Side chains at a nanobody's interface with an HTH arsR-type protein

The target is a bacterial HTH arsR-type domain-containing protein: MNKGNAILTPDAKELDALSELHKALGDYTRIRILWLLMKREWCVSELAGEMKMTESAISHQLRILRSARLVIGHKAGKNVFYSLTDEHVRWILEKTYDHISEQ

The starting nanobody, numbered sequentially rather than by an antibody scheme: QVQLVESGGGLVQPGGSLRLSCAASYFNLELYNMYWVRQPPGKGLEWVSGIEAFEGTTIYADSVEGRFTIIRDNDKKMVYLQMTSLKTEDTAVYYCAKGWYGYNGIRIDYEGQGTQVTVSS

A model of the two together, with the target as the first chain:
Amino acid sequence: MNKGNAILTPDAKELDALSELHKALGDYTRIRILWLLMKREWCVSELAGEMKMTESAISHQLRILRSARLVIGHKAGKNVFYSLTDEHVRWILEKTYDHISEQ
Amino acid sequence: QVQLVESGGGLVQPGGSLRLSCAASYFNLELYNMYWVRQPPGKGLEWVSGIEAFEGTTIYADSVEGRFTIIRDNDKKMVYLQMTSLKTEDTAVYYCAKGWYGYNGIRIDYEGQGTQVTVSS
């Protein structure tokens, strides 16, 4: 992206969106959920069982993640299954993991 | 961007063995489920084998269990499929794939160009 001859940086709207994304990522419980979703889809009851949390608590976390567009839900039968939104989310998780592993 | 390159296919007689290789580039292999899928002549894709992210639990389609072994080498960024006791029904293009488990099946983010395995006398 080229905005003339200056060194390009995100604009104010983009900075707001980036900030909100990072706030959603900056939680231990939400990171755990995202890493479970790296492997497969989960419904709320499965996540609640795996994480030893109530379904209400899991639903709350998923709402925050969905608002940040980190996860999407889709109906399959009587359940809603959640997955990571796209490959960009997987890449963010991968690169931050690589960073802390001192690659 | 993600790159998966399969190799090692060829012509082999029934009962023979073959080892397929998949070279992975531009992603951390350890973090993803990796799969072998195949497309027999005139048919759709069918899942063959998978190896899970991190702990590396392996799973196999019933039709190949006991004959095929999936192997991951994170250091060399390679996934292999060791095939033995090959049957004519194993004739297919074999694809290495990066993905995850969906609700009712695997989900593939990327797959390679494939390598042909032909089993015939």

Every structure and binding outcome here comes from a computational prediction, and none has been measured in an experiment.

1. What happens with Leu31→Lys, at a binder leucine that rests against the target's helical residues Trp35, Glu94 and Tyr97? Predicted binding is weaker, and the starting sequence remains the working design. The candidate cannot be placed reliably on the target, so its contacts are unknown. Although Glu94 offers an opposite charge, the aromatic rings probably suit leucine's compact hydrocarbon better than a long, charged chain.

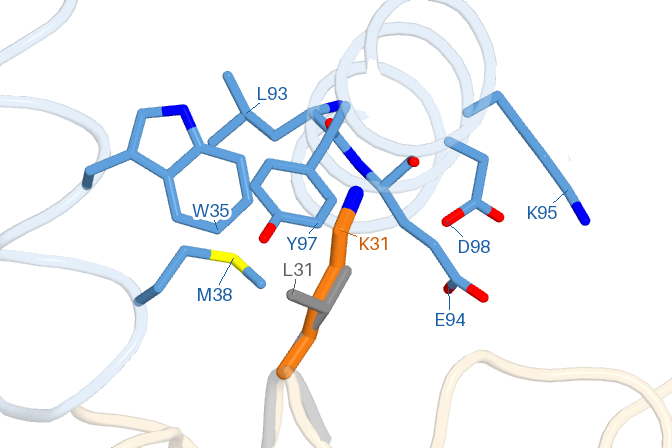
Leu31→Lys overlaid on the earlier pose, with the old side chain gray, the new one orange and target residues, including Trp35, Glu94 and Tyr97, blue. Throughout, dashed lines are the polar contacts of just the one model drawn; a bond that most other predictions lack is treated as absent in the text.

2. The binder's Trp100 spreads across the target's Lys39, Arg40, Glu41, Ser83 and Arg90, so how does Trp100→Gln fare? Computed binding goes down, and no dependable pose emerges. A broad indole ring can lie along the hydrocarbon stems of lysine and arginine, and the smaller, polar glutamine probably cannot cover the same surface.

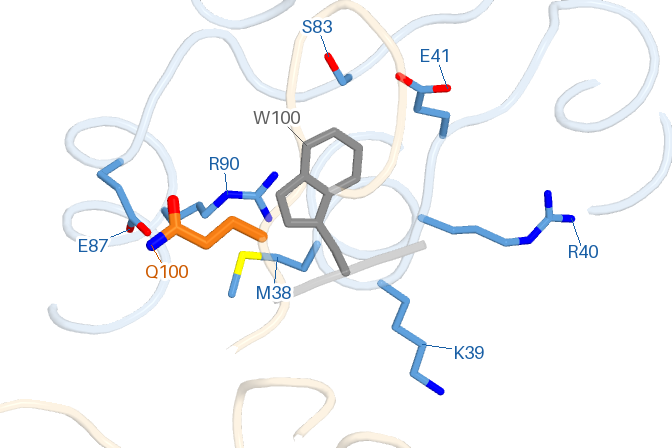
Trp100→Gln superimposed on the earlier pose, near the target's Lys39, Arg40, Glu41 and Arg90.

3. What does Gly102→Thr do where the binder only grazes Glu41, in a target loop? The modelled interface improves greatly, and this candidate becomes the working design. Threonine now sits against Glu41. It likely supplies contact surface that glycine lacks, and its branched side chain may also steady the binder's loop.

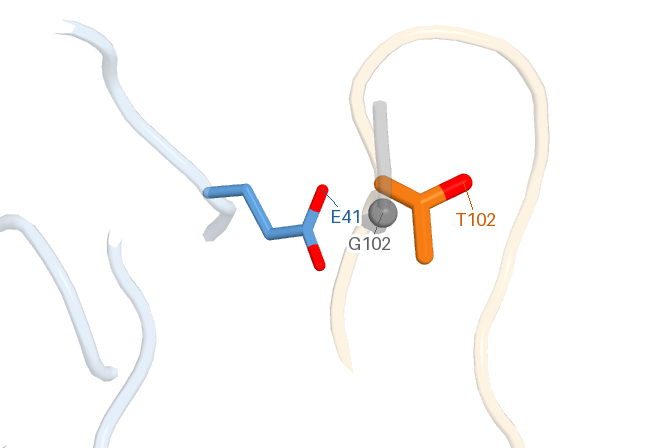
Gly102→Thr beside the target's Glu41.

4. The binder's Glu30 hardly reaches the target's Tyr97; what comes of reversing its charge with Glu30→Lys? The mutation is predicted to strengthen binding and is carried forward. Lys30 forms a hydrogen bond with Tyr97, although the binder's Glu55 loses its salt bridge to the target's Lys39. The new bond may outweigh that loss, and a positive charge plausibly suits a target helix bearing Glu94 and Asp98.

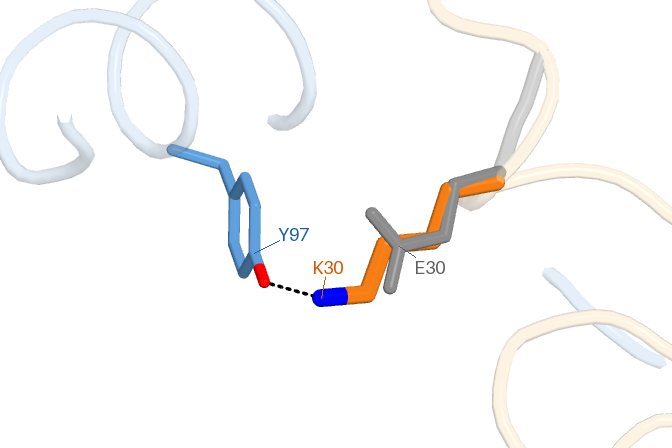
Glu30→Lys next to the target's Tyr97.

5. What if Glu52→Gln neutralizes the binder glutamate that forms a salt bridge with the target's Arg40? Predicted binding is much weaker, so Glu52 stays. The candidate's pose is too uncertain to read contacts from. Since glutamine has nearly the same shape as glutamate, the missing negative charge beside a basic stretch of target is the likely cause.

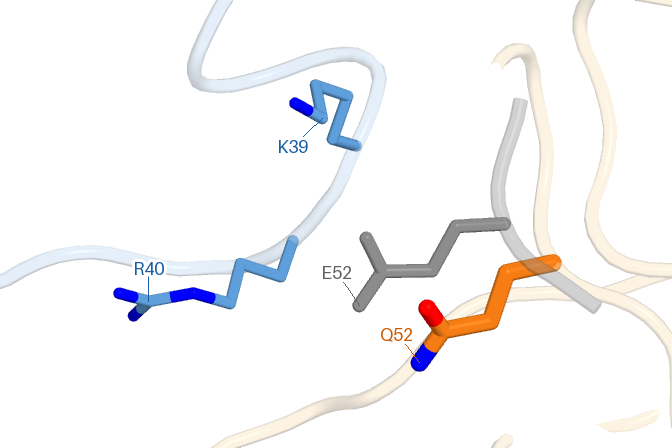
Glu52→Gln with the target's Lys39 and Arg40.

6. The binder's Asn33 makes a hydrogen bond to the backbone of the target's Lys39, so what follows from Asn33→Ser? The modelled interface deteriorates sharply. Serine merely brushes Lys39, and the bond is gone. Its hydroxyl can form hydrogen bonds, but it probably does not reach the spot that asparagine's amide occupies.

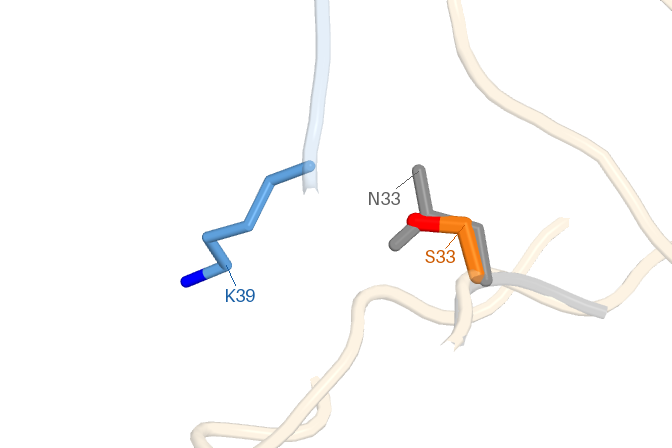
Asn33→Ser near the target's Lys39.

7. How does an aromatic ring, introduced by Leu31→Tyr, compare with the leucine nestled among the target's Trp35, Glu94 and Tyr97? Computed binding falls steeply, and the candidate has no trustworthy placement. Aromatic neighbours do not guarantee room for another ring, and tyrosine may be too large and rigid for this space.

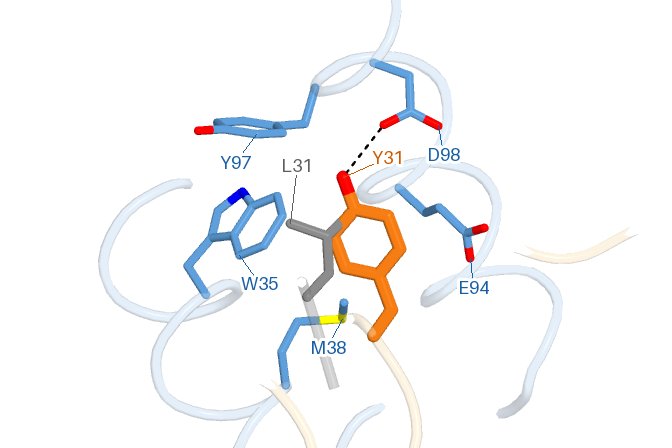
Leu31→Tyr among the target's Trp35, Met38, Glu94 and Tyr97.

8. And Leu31→Ile, which offers an isomer of leucine to the same Trp35, Glu94 and Tyr97? It is predicted to weaken binding, so the working design keeps leucine. Isoleucine retains those neighbours and adds the target's Met38, while the binder's Glu55 regains its salt bridge to Lys39. These contacts do not explain the decline, though branching closer to the backbone may fit less comfortably.

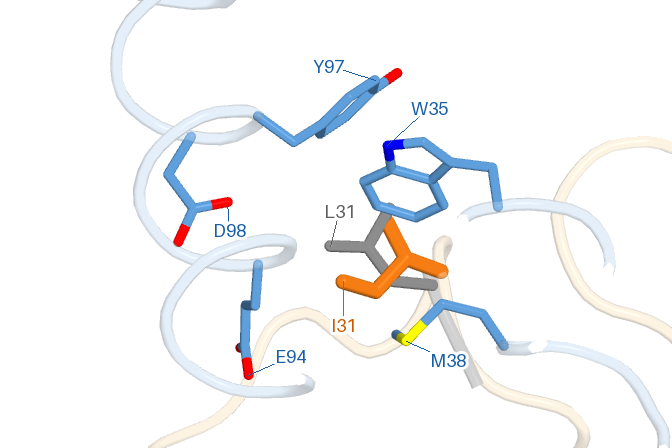
Leu31→Ile with the target's Trp35, Met38, Glu94 and Tyr97.

9. In the working design, Tyr32 lies against the target's Met38 and Glu94 and hydrogen-bonds to the latter, while Trp100 now leans on Arg90. What does Tyr32→Lys/Trp100→Asp bring? Predicted binding is far weaker, with no reliable pose to inspect. On paper the new charges complement Glu94 and Arg90, but they probably cannot repay the loss of two aromatic surfaces. Neither mutation's share can be separated out.

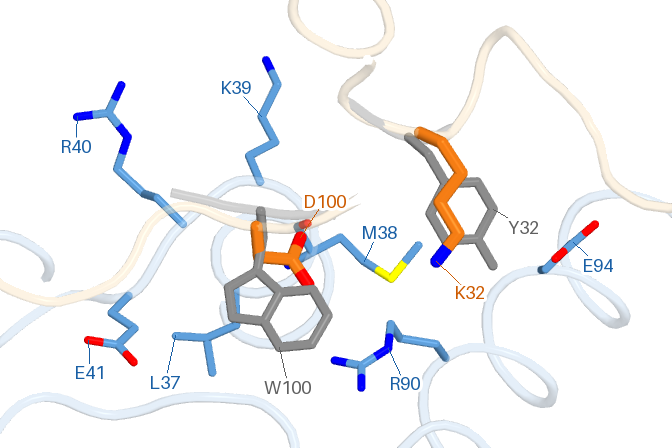
Tyr32→Lys/Trp100→Asp overlaid on the earlier pose, with target residues including Met38, Arg90 and Glu94.

10. Suppose Asn33→Gln keeps the amide that bonds to the backbone of the target's Lys39 but sets it one carbon farther out: what then? Computed binding goes down a long way, and the model cannot settle on an arrangement. Taken with the serine result, this suggests that the position of the amide matters as much as its presence.

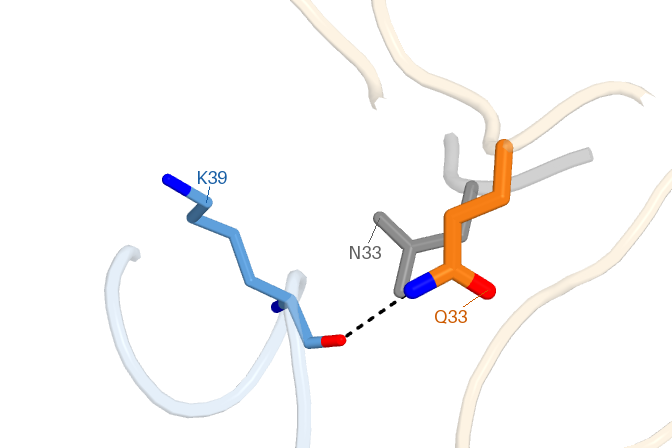
Asn33→Gln beside the target's Lys39.

11. What about Phe27→Asn/Asn33→Asp, replacing a binder ring that skims the target's Glu94 along with the amide bonded to its Lys39 backbone? The pair is predicted to weaken binding greatly, and the resulting pose is uncertain. Aspartate matches asparagine in size but cannot donate a hydrogen bond to a backbone carbonyl, which could be the trouble. Losing Phe27 might also unsettle the binder's own loop.

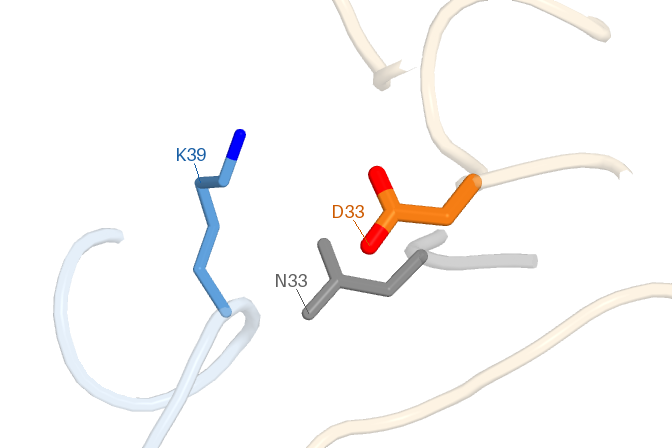
Asn33→Asp, one mutation of the pair, near the target's Lys39.

12. The binder's Tyr101 pairs its backbone with those of the target's Lys39 and Glu41 and rests on Arg40, while Asp109 has no consistent target partner. Where does Tyr101→Arg/Asp109→Glu lead? Computed binding goes up substantially, and both mutations join the working design. Arg101 preserves the backbone bonds and the packing, despite lying near the like-charged Arg40. Glu109 forms a salt bridge with the target's Arg90, though it also approaches the acidic Glu87. Elsewhere, the target's Lys39 gains a hydrogen bond from the backbone of binder Ala53 and a salt bridge from Glu55, and the binder's Lys98 comes near the similarly positive Arg90. Glutamate's extra reach and a closer fit around Lys39 may outweigh the repulsions, but neither mutation can be credited alone.

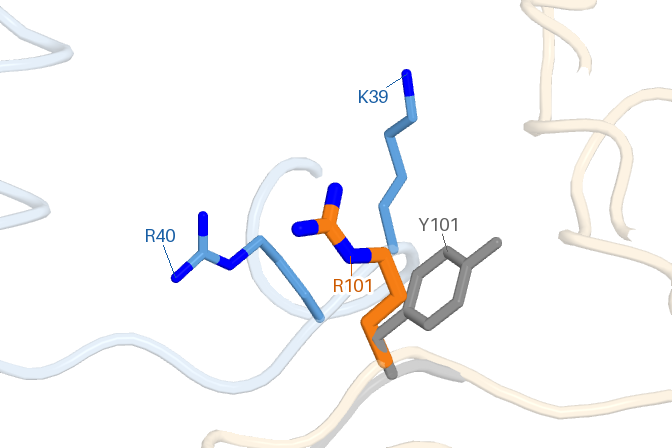
Tyr101→Arg, one mutation of the pair, with the target's Lys39 and Arg40.

13. In this new setting, how does Asn33→Glu do, exchanging the amide bonded to the backbone of the target's Lys39 for an acid? The modelled interface deteriorates badly. Glu33 makes only glancing contact with Lys39, which also loses its salt bridge from the binder's Glu52 and its hydrogen bond and packing with Ala53. A longer side chain with no donor seems to disturb the whole cluster around that lysine.

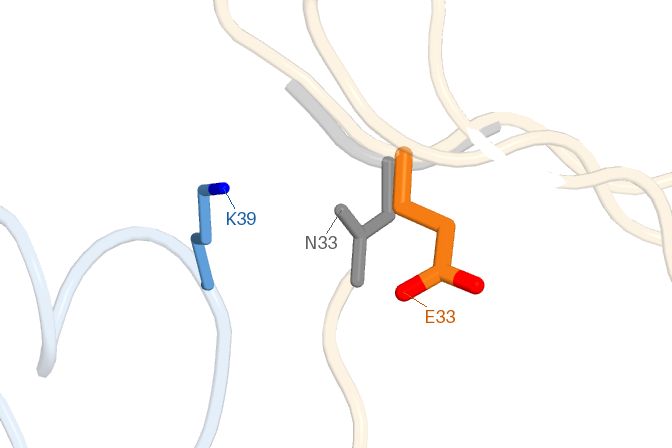
Asn33→Glu next to the target's Lys39.

14. What if Asn33→Leu puts a hydrocarbon of similar size in place of that same partner of the Lys39 backbone? Predicted binding is much weaker. Leucine finds no lasting target contact, the binder's Glu52 and Ala53 lose their bonds to Lys39, and its Tyr32 no longer presses against the target's Glu94. Similar bulk apparently cannot stand in for the hydrogen bond.

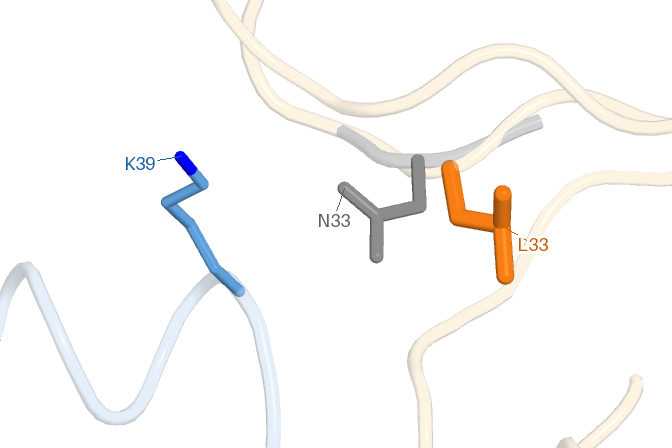
Asn33→Leu with the target's Lys39.

15. The binder's Tyr32 now touches the target's Met38, Arg90 and Glu94, hydrogen-bonding to the last, and Arg101 runs along Lys39, Arg40 and Glu41. What is the effect of Tyr32→Trp/Arg101→Ser? Computed binding drops markedly. Trp32 keeps the bond to Glu94 but stops packing against it, while Ser101 retains the backbone pairing and the contact with Arg40. The binder's Ala53 and Glu55 lose their bonds to Lys39, which may cost more than is saved by easing repulsion near Arg40 and Arg90. Either mutation, or both, could be responsible.

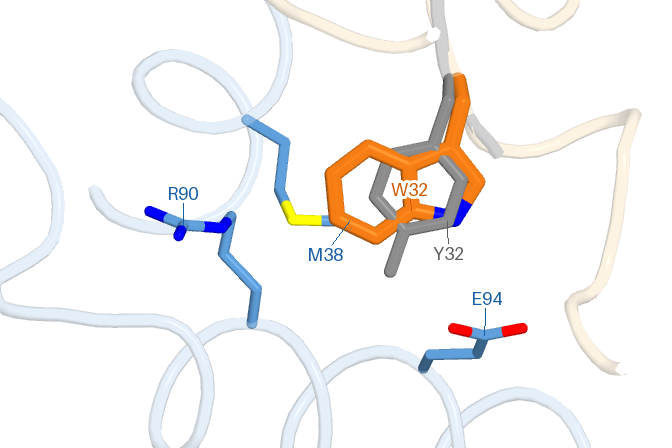
Tyr32→Trp, one mutation of the pair, among the target's Met38, Arg90 and Glu94.

16. With the binder's Phe54 set against the target's Trp35 and Tyr97, and Glu109 bridging to Arg90 near Glu87, what does Phe54→Leu/Glu109→Asp do? It is predicted to weaken binding considerably. Leu54 scarcely meets Tyr97, and Asp109 loses the salt bridge while staying near Glu87's negative charge. The binder's Glu52 and Ala53 also give up bonds to Lys39. Its Lys30 gains packing with Tyr97, and Trp100 with Glu41 and Ser83, evidently without compensating. Both smaller side chains may fall short of their partners, though their effects are not separated.

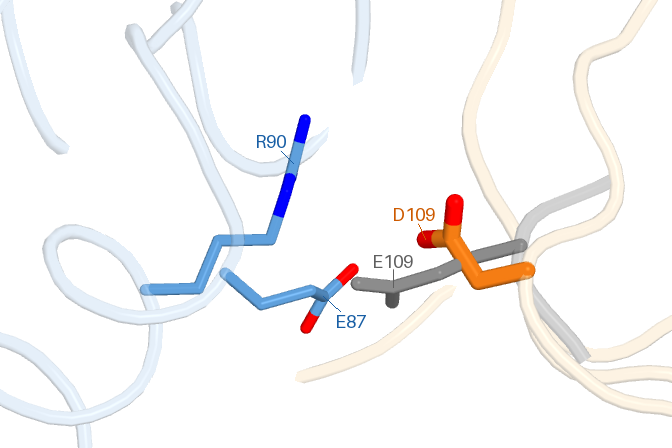
Glu109→Asp, one mutation of the pair, with the target's Glu87 and Arg90.

17. How does Phe54→Pro/Tyr103→Leu turn out, when the first ring contacts the target's Trp35 and Tyr97 and the second covers its strand residues Ala76 and Phe81? The modelled interface deteriorates severely. Pro54 has only a faint contact with Lys39, and Leu103 keeps Phe81 but not Ala76. The binder's Lys30 trades its hydrogen bond to Tyr97 for packing, and Glu52 and Ala53 lose their bonds to Lys39. Reduced aromatic surface is a plausible cause, and proline may also distort its loop, but the blame cannot be divided.

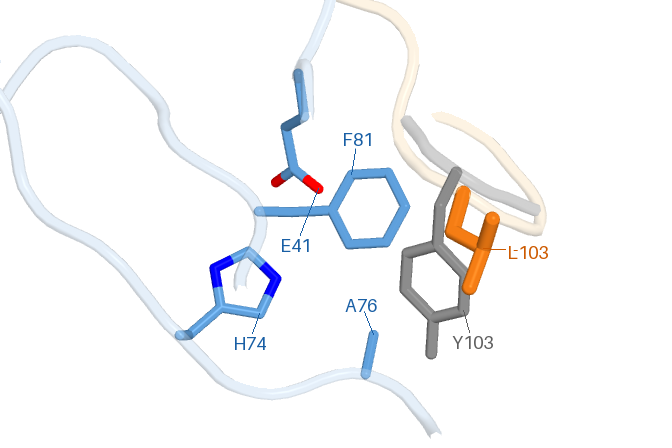
Tyr103→Leu, one mutation of the pair, near the target's Glu41, His74, Ala76 and Phe81.

18. What results from Tyr32→Arg, at the binder ring that lies on the target's Met38, Arg90 and Glu94 and hydrogen-bonds to that glutamate? Predicted binding is far weaker. Arginine forms salt bridges with the target's Glu87 and Glu94 and still touches Arg90, but the packing against Met38 and Glu94 disappears, as does the hold of binder Ala53 on Lys39. The new charge pairs probably cannot replace the close fit of tyrosine's ring.

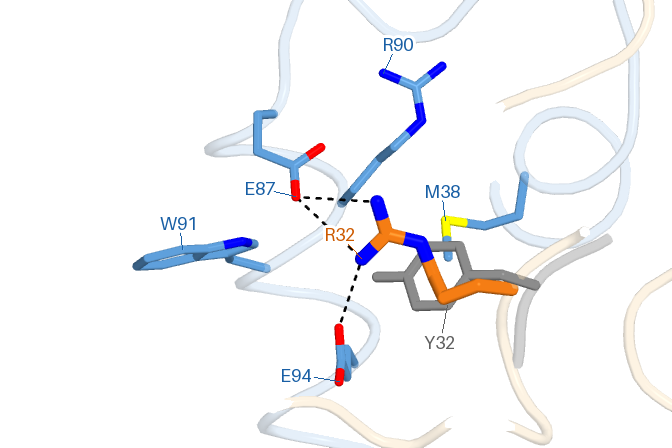
Tyr32→Arg among the target's Met38, Glu87, Arg90 and Glu94.

The best design overall is candidate 12, which carries Glu30→Lys/Tyr101→Arg/Gly102→Thr/Asp109→Glu and has far stronger predicted binding than the start: QVQLVESGGGLVQPGGSLRLSCAASYFNLKLYNMYWVRQPPGKGLEWVSGIEAFEGTTIYADSVEGRFTIIRDNDKKMVYLQMTSLKTEDTAVYYCAKGWRTYNGIRIEYEGQGTQVTVSS

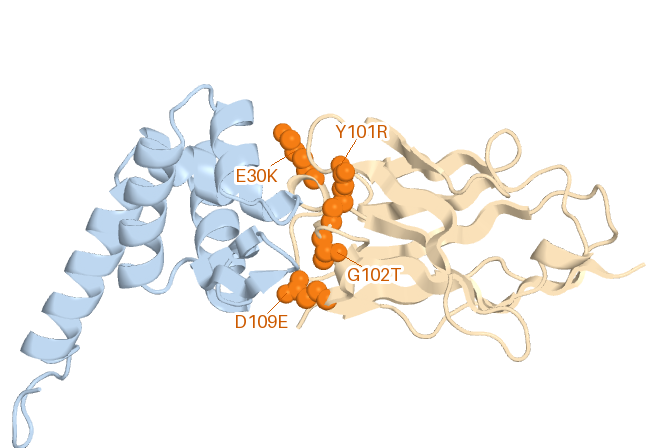
The whole final complex, with the target pale blue, the binder pale orange and the side chains that differ from the start as orange spheres.

So what does this target want from a binder? Along the target helices bearing Trp35, Met38, Glu94 and Tyr97, the predictions favor closely fitted hydrophobic and aromatic side chains: leucine at binder position 31, tyrosine at 32 and, on the evidence of paired mutations, phenylalanine at 54. Lysine at 30 adds a hydrogen bond to Tyr97, while the binder's Asn28, never varied, bonds to Glu94 and Asp98.

Around the target's Lys39, Arg40 and Glu41, they favor precise polar geometry backed by packing: asparagine at 33, glutamate at 52, tryptophan at 100, backbone pairing at 101 and threonine rather than glycine at 102. Arginine at 101 and glutamate at 109 are favored as a pair, with the glutamate reaching the target's Arg90. Tyrosine at 103 covers the target's Ala76 and Phe81, though its contribution is not isolated.

The predictions argue against replacing the binder's Asn33 or Leu31, even with close relatives, against neutralizing Glu52, and against trading interface rings for smaller or charged side chains at 32, 54 and 100. Even on this highly charged surface, an added salt bridge is not expected to help if it costs a close fit or disturbs the bonds around the target's Lys39.